The starting design is an 85-residue minibinder whose two helices lie against a helical face of its target, peptide chain release factor 2 from Eubacteriales (the sequence shown may be a single domain).

Starting design: SLRIRRMIRDLIREVRANRRLRGKIIRIFRRLIRVGNEPRDSPDKGRRVARTFRRLLREKAKLRRMMSKDERMLRNILAENEAAN

Target: MSSNENIKELLKTMLSIKKEMEILENSIKGATKLDDLDYVETDFEDLKDQILILEEELEELSETTEEEFKALKIYQEPISCDTYGLGPWQ

A model of the two together, with the target as the first chain:
């Protein structure tokens, strides 16, 4: 589960959302009566839900990246911190 | 990685910023349904339907443009992450 693979999956999701937006836009332009628009509203509600899921997945990606950075930061602290009597863990 | 973390945060902010527009579009859909269901002889019904429909198309096009920006931002994040690995 590399971070690159996670980002590529998010990109696929975003492109799917954009494709659905284009289909929805064409449906709105092609509507000839109000009954056509009821069905379009339902499709937009589904699209809204997909964008909310995308938001959640981006938050998860952000948290994963932050955890990796914190781990690297701790490992990189100078060994000589003990010479000041402070220790990196105090 | 610090740059990548900032880019992800910016993207989240961008995606969240269109929440208000998403809500606005739904309210416009609902208004269009209400005006369209008014009696045929309702005053200026045809003009109000046309105006609301035109507004719907305009706001939807705005949301599409915002999502296109979000796609570009995510592609930049991928490129940065690929270069770091």
């Amino acid at each position: 589960m590399s971070s690159n693979e996670n980002i590529k999956e998010l990109l696929k999701t975003m492109l799917s959302i954009k494709k659905e937006m284009e289909i929805l836009e064409n449906s709105i332009k092609g509507a000839t009566k109000l009954d056509d628009l009821d069905y379009v509203e339902t499709d937009f509600e589904d699209l809204k839900d997909q964008i909310l899921i995308l938001e959640e997945e981006l938050e998860e990606l952000s948290e994963t990246t932050e955890e990796e950075f914190k781990a690297l930061k701790i490992y990189q602290e100078p060994i000589s911190c003990d010479t000041y009597g402070l220790g990196p863990w105090q | 990685s610090l740059r990548i973390r900032r880019m992800i945060r910016d993207l989240i902010r961008e995606v969240r910023a269109n929440r208000r527009l998403r809500g606005k579009i739904i309210r416009i859909f609902r208004r269009l349904i209400r005006v369209g269901n008014e009696p045929r002889d309702s005053p200026d019904k045809g003009r109000r339907v046309a105006r609301t429909f035109r507004r719907l198309l305009r706001e939807k096009a705005k949301l599409r443009r915002m999502m296109s920006k979000d796609e570009r931002m995510l592609r930049n994040i991928l490129a940065e992450n690929e270069a770091a690995n």

Binder helix 1 follows the target from L37 to F69, where hydrophobic side chains are interspersed with glutamates. Helix 2 mainly covers the target's N-terminal stretch, from S3 to K29.

Every structure here is computed rather than measured, as is every gain, loss or neutral effect. Each variant mutates the binder and is compared with the working design, meaning the best one so far.

## Variant 1: I26W

Binder I26, on helix 1, rests against target F44, E45 and K48. Is binding gained or reduced with I26W?

Result: Reduced, by prediction, so I26 stays. The variant has no reliable modelled placement, but tryptophan may be too bulky for this space.

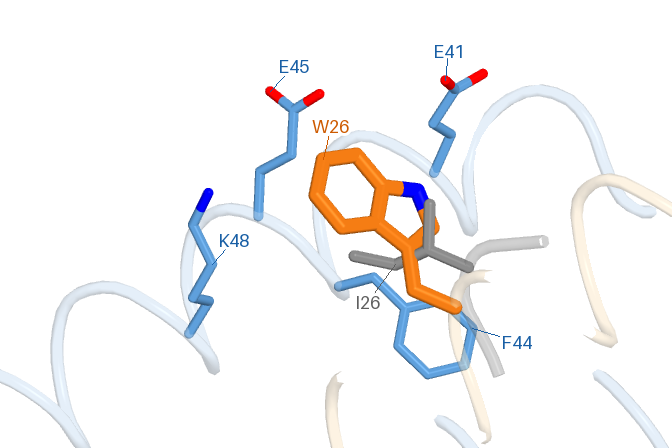
I26W, with the old side chain in gray, the new one in orange, and target E41, F44, E45 and K48 in blue. The close-ups each come from a single predicted structure, whose polar contacts are dashed; some don't hold up in repeat predictions, and the text doesn't count them.

## Variant 2: F29Y

A turn along, binder F29 touches target I28, V40, E41 and F44. Would you expect F29Y to destabilise the complex?

Result: No, predicted stability stays about the same, and F29 is kept. Tyrosine hydrogen-bonds to the backbone of target L37 and still touches V40 and E41. However, binder I26 loses target E45 and K48, and binder R30 loses its salt bridge to E45, so gains and losses may cancel.

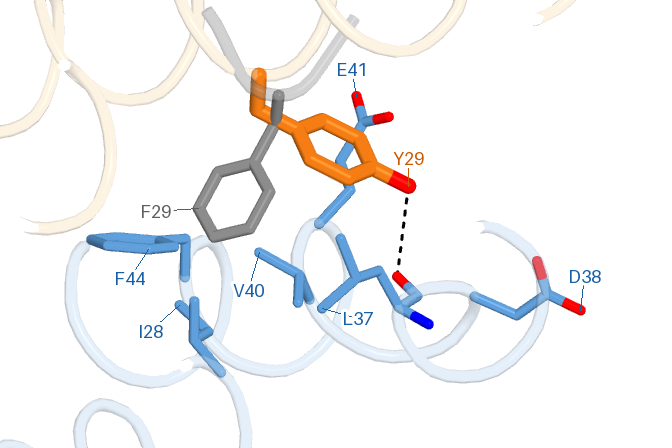
F29Y among target I28, L37, V40, E41 and F44.

## Variant 3: V15T

Binder V15, midway along helix 1, lies against target E55. In which direction does V15T push binding?

Result: Downward, as computed, with no trustworthy bound structure. V15 remains. Threonine has nearly the shape of valine, which suggests that the cost comes from exchanging a methyl group for a polar hydroxyl.

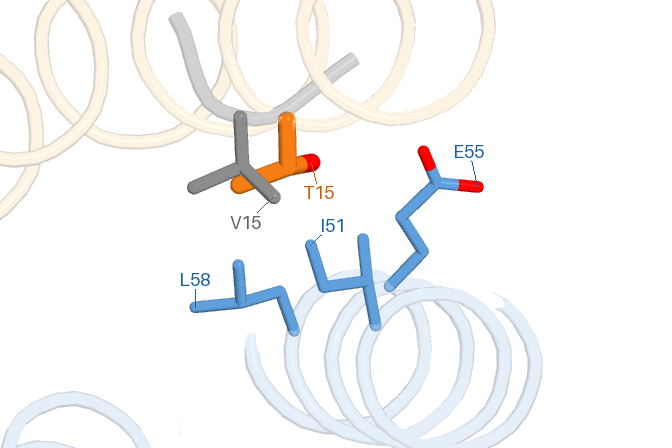
V15T beside target I51, E55 and L58.

## Variant 4: E71R

On helix 2, binder E71 touches target M14 and L15 and forms a salt bridge with K18. Is E71R affinity-enhancing, affinity-reducing or neutral?

Result: Affinity-reducing in the prediction, so E71 is retained. The new contacts are uncertain, but reversing the charge probably turns attraction to target K18 into repulsion.

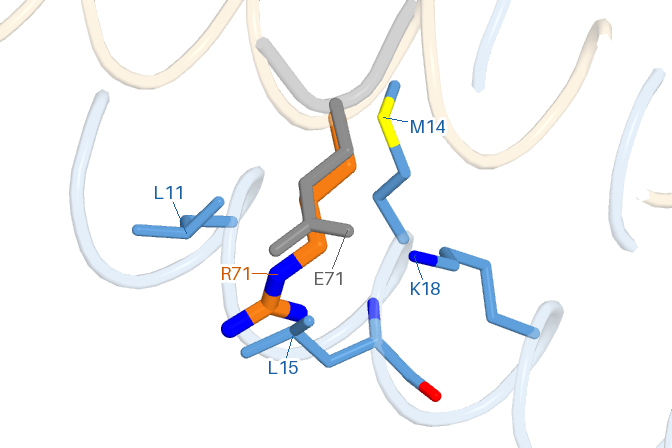
E71R laid onto the working design's pose, near target L11, M14, L15 and K18.

## Variant 5: R75K

Binder R75, on helix 2, leans on target L11. How is binding affected by R75K?

Result: Negatively, by prediction, and R75 stays. No dependable bound arrangement emerges. Both residues are positive, so arginine's reach or flat end group may matter, though the contacts do not settle this.

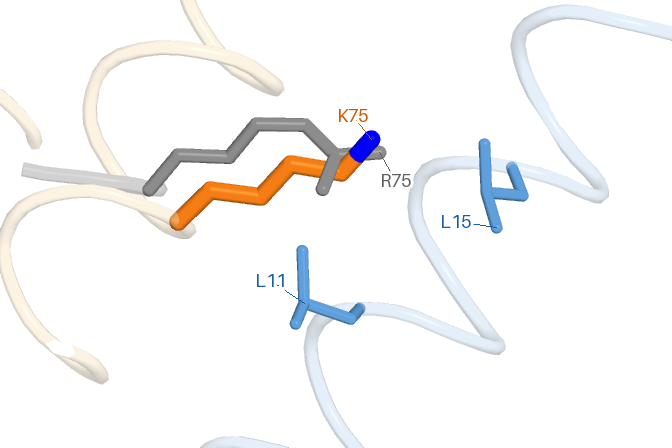
R75K next to target L11 and L15.

## Variant 6: N81D

Near the end of helix 2, binder N81 hydrogen-bonds to target S3 and N4 and touches I7. Is binding gained or reduced with N81D?

Result: Predicted binding is reduced, and the variant cannot be placed with confidence. N81 is kept. Aspartate is similar in size, but it adds a charge and lacks the amide's hydrogen-bond donor, either of which could upset this polar contact.

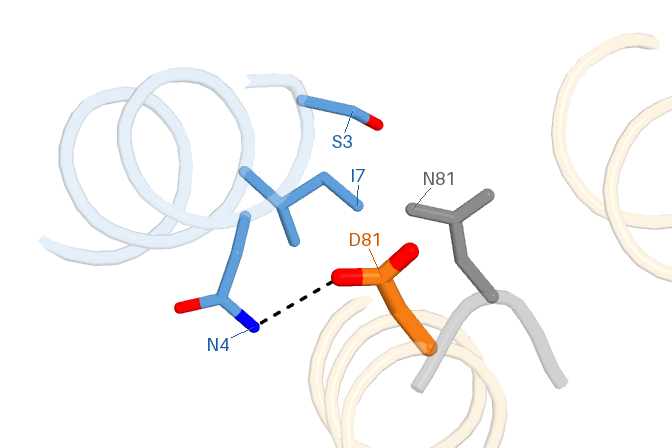
N81D with target S3, N4 and I7.

## Variant 7: R19A

Binder R19, on helix 1, forms a salt bridge with target E55. Would you expect R19A to destabilise the complex?

Result: Yes, the complex is predicted to be destabilised, and its geometry is unclear. R19 remains. Alanine has neither the length nor the charge to pair with a glutamate, which probably explains the loss.

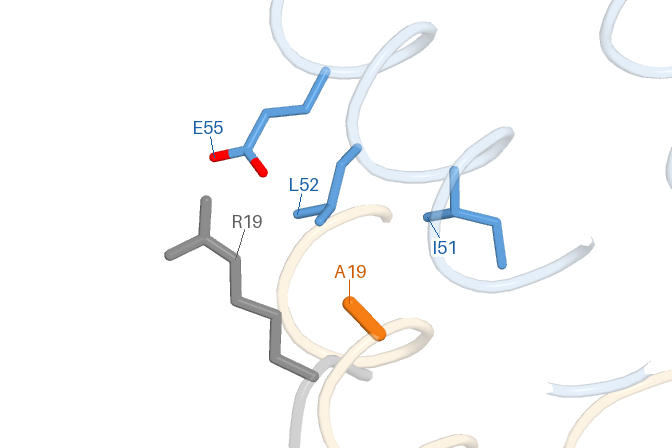
R19A facing target I51, L52 and E55.

## Variant 8: I8N and I25M

Toward opposite ends of helix 1, binder I8 contacts target L61 and S62, while binder I25 contacts target F44. In which direction do I8N and I25M together push binding?

Result: Downward in the prediction, with no reliable placement, so neither is carried forward. A polar asparagine against target L61 is a plausible cause, but neither mutation is tested alone.

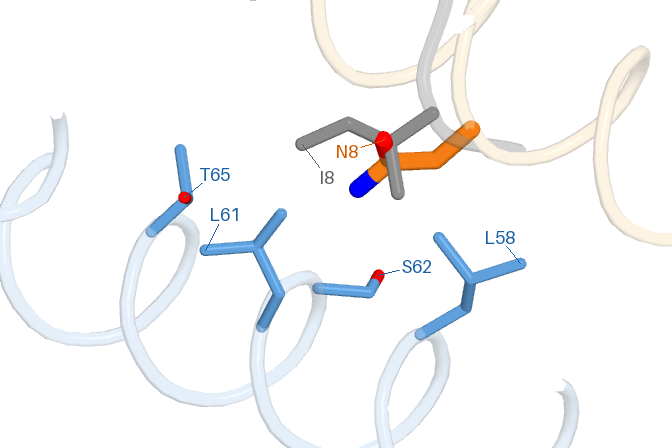
I8N laid onto the working design's pose, near target L58, L61, S62 and T65.

## Variant 9: E71D

E71D keeps the negative charge of binder E71 but shortens the side chain that meets target M14, L15 and K18. Would you classify it as affinity-enhancing, affinity-reducing or neutral?

Result: Affinity-reducing, as computed, and E71 stays. The bound structure is uncertain. Taken with E71R, this suggests that the position needs both a negative charge and enough length to reach target K18.

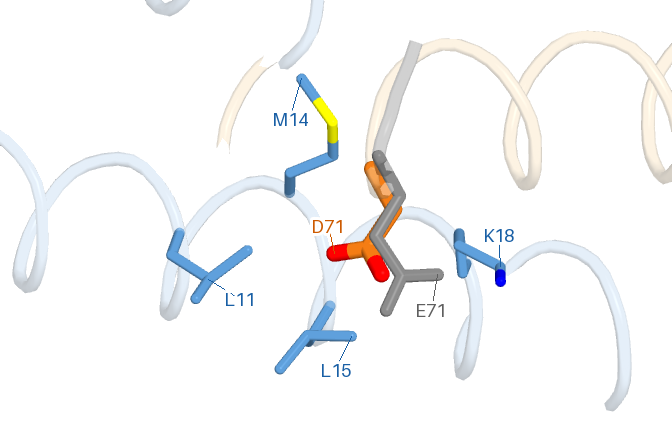
E71D overlaid on the working design's pose, with target L11, M14, L15 and K18.

## Variant 10: V15A

V15A trims binder V15, which sits against target E55, to a single methyl group. How is binding affected?

Result: Negatively, according to the prediction, which gives no convincing placement. V15 is kept. Since threonine also fares worse, the site seems to reward both nonpolar character and valine's bulk.

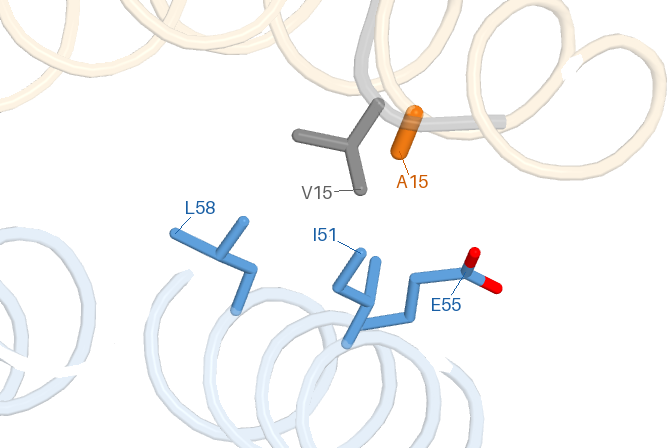
V15A overlaid on the working design's pose, with target I51, E55 and L58.

## Variant 11: R5L

Near the start of helix 1, binder R5 lies against target E66 and F69. Is binding gained or reduced with R5L?

Result: Gained, by prediction, and R5L joins the working design. Leucine nestles against target S62, T65 and E66. Binder I8 picks up target T65 and binder R9 forms a salt bridge with target E66, although binder F29 loses target F44. A shorter, nonpolar side chain may seat this end of the helix better.

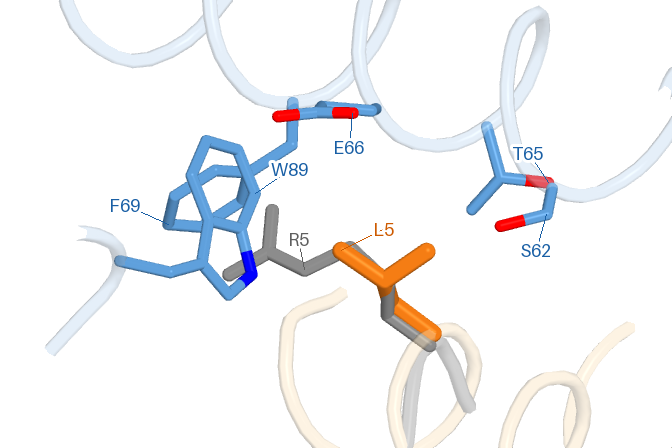
R5L among target S62, T65, E66 and F69.

## Variant 12: L5K

Binder L5 now contacts target S62, T65 and E66. Would you expect L5K to destabilise the complex?

Result: Yes, and the predicted loss is large, leaving no credible bound arrangement. L5 stays. Leucine outperforms both lysine and arginine, so nonpolar packing appears to be worth more here than a positive charge near target E66.

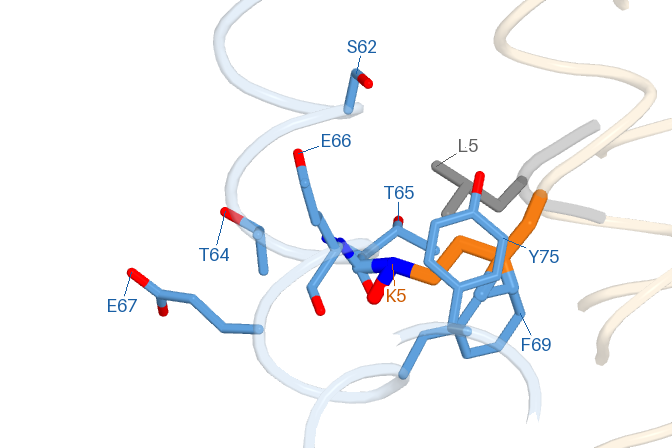
L5K near target S62, T65, E66 and F69.

## Variant 13: K60T

In the working design, K60 on binder helix 2 hydrogen-bonds to the backbone of target M21 and touches M21, L24, E25 and F44. In which direction does K60T push binding?

Result: Sharply upward in the prediction, and K60T is carried forward. Threonine rests on target E25 and I28.

On helix 1, binder V15 gains target L54, binder R19 gains target L52, and binder R22 trades target I51 for a hydrogen bond to the F44 backbone. Binder L63 and M67 lose target F44 and M21, respectively. Removing a long, charged side chain from largely hydrophobic surroundings may let both helices settle differently.

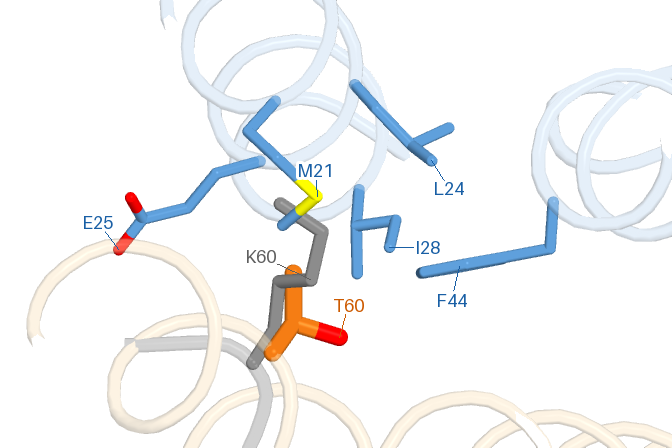
K60T among target M21, L24, E25, I28 and F44.

## Variant 14: E82Q

Binder E82, at the end of helix 2, forms a salt bridge with target K8. Is E82Q affinity-enhancing, affinity-reducing or neutral?

Result: About neutral, as computed, so E82 remains. Glutamine only grazes target N4 and K8. The lost salt bridge probably contributes little because it lies at the edge of the interface, where water competes for charges.

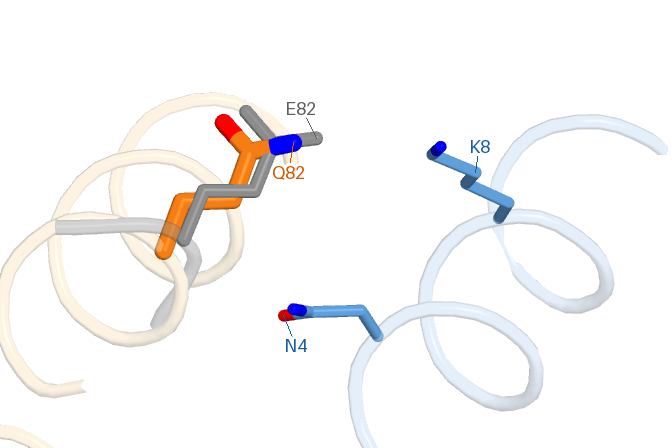
E82Q beside target N4 and K8.

## Variant 15: F53M

Binder F53, early in helix 2, touches target I28 in the working design. How is binding affected by F53M?

Result: Hardly at all, by prediction, and F53 stays. Methionine contacts target L37 instead, and binder R30 gains a salt bridge with target E45. One hydrophobic contact seems to substitute for another.

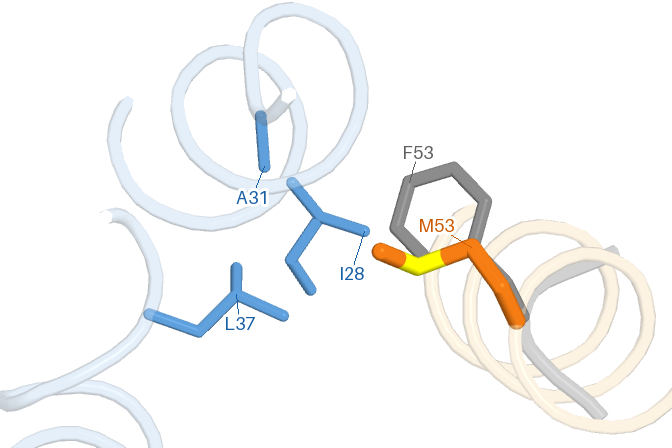
F53M with target I28, A31 and L37.

## Variant 16: I25Y

Binder I25, on helix 1, sits against target F44. Is binding gained or reduced with I25Y?

Result: Neither; predicted binding is essentially unchanged, and I25 is kept. Tyrosine still meets target F44. Binder R22 and L63 regain target I51 and F44, respectively, while binder V15 loses target L54 and E55 and binder R19 loses target L52. The larger ring appears to redistribute packing without improving it.

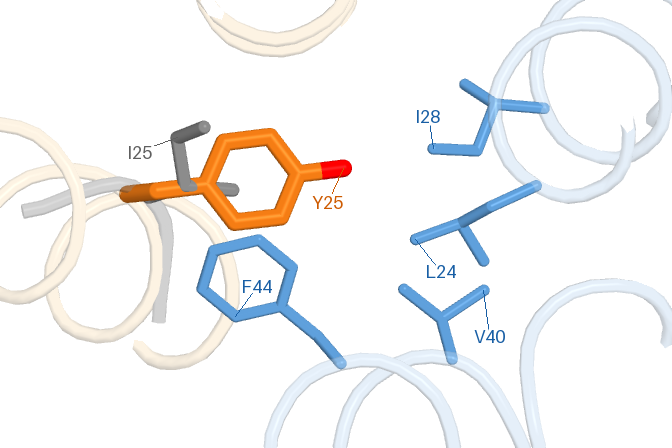
I25Y near target L24, I28, V40 and F44.

## Variant 17: R22V

Binder R22, on helix 1, touches target F44, L47 and K48, hydrogen-bonds to the F44 backbone and forms a salt bridge with E45. Its charge also lies close to that of target K48. Would you expect R22V to destabilise the complex?

Result: No, the complex is predicted to be stabilised, and R22V enters the working design. Valine fits against target F44 and K48. Binder L11 gains target M14, binder R19 gains target K48, and binder I26 shifts from target E41 to E45, while binder T60 loses target I28. Compact packing and relief from repulsion by K48 may outweigh the lost polar bonds.

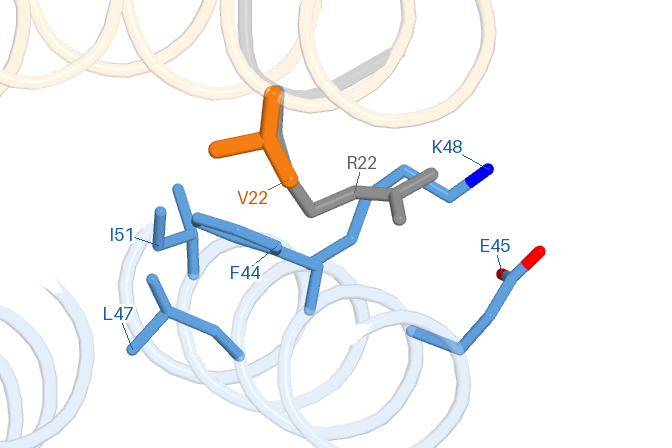
R22V among target F44, E45, L47, K48 and I51.

## Variant 18: F29Y and T60I

Binder F29 on helix 1 now contacts target L37, V40 and E41, while binder T60 on helix 2 contacts target E25. In which direction do F29Y and T60I together push binding?

Result: Upward, as computed, and both are kept. Y29 preserves the ring's contacts and hydrogen-bonds to the backbone of target L37, while I60 touches target E25 and F44. Binder F53 gains target L37 and binder S68 hydrogen-bonds to target K18, although binder L56 loses target I28.

Isoleucine may help by reaching F44 without lysine's charge. F29Y alone is neutral in an earlier design, but the surroundings have since changed, so neither mutation can take sole credit.

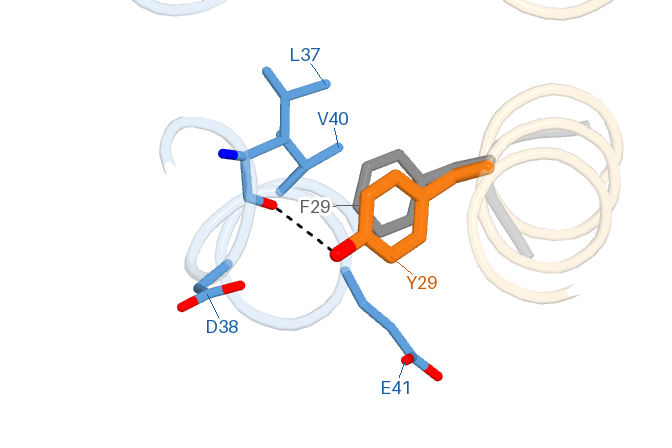
F29Y beside target L37, D38, V40 and E41.

## What does this target want from a binder?

The best design overall is variant 18, which carries R5L, R22V, F29Y and K60I relative to the start and is predicted to bind far better, with a confidently modelled interface.

Final design: SLRILRMIRDLIREVRANRRLVGKIIRIYRRLIRVGNEPRDSPDKGRRVARTFRRLLREIAKLRRMMSKDERMLRNILAENEAAN

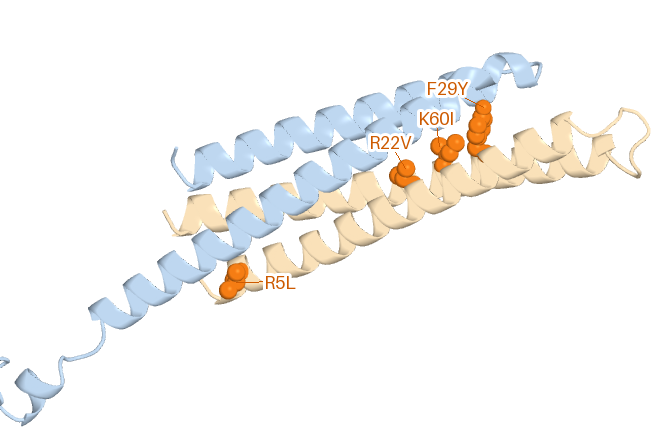
The whole final complex, with the target in pale blue, the binder in pale orange and the side chains that differ from the start as orange spheres.

The predictions favor nonpolar side chains of moderate size along the binder's contact face: leucine at 5 against target S62 and T65, valine at 15 against target L54, E55 and L58, and valine at 22 with isoleucine at 26 around target F44. Position 60 does best with an uncharged, branched residue, either threonine or, alongside Y29, isoleucine. Binder I8 is probably worth preserving too, though the evidence comes from a double mutation.

Around this core, they favor specific polar partners: binder R19 for target E55, binder E71 for target K18, and binder N81 for target S3 and N4. Arginine is also preferred to lysine at 75, beside target L11. There is more freedom at binder positions 25, 53 and 82, which tolerate tyrosine, methionine and glutamine, respectively.

The predictions argue against long, positive side chains at 5, 22 and 60, even though each has a target glutamate nearby. They also disfavor tryptophan at 26, a smaller or more polar residue at 15, alanine at 19, aspartate at 81, and shortening the side chain or reversing the charge at 71.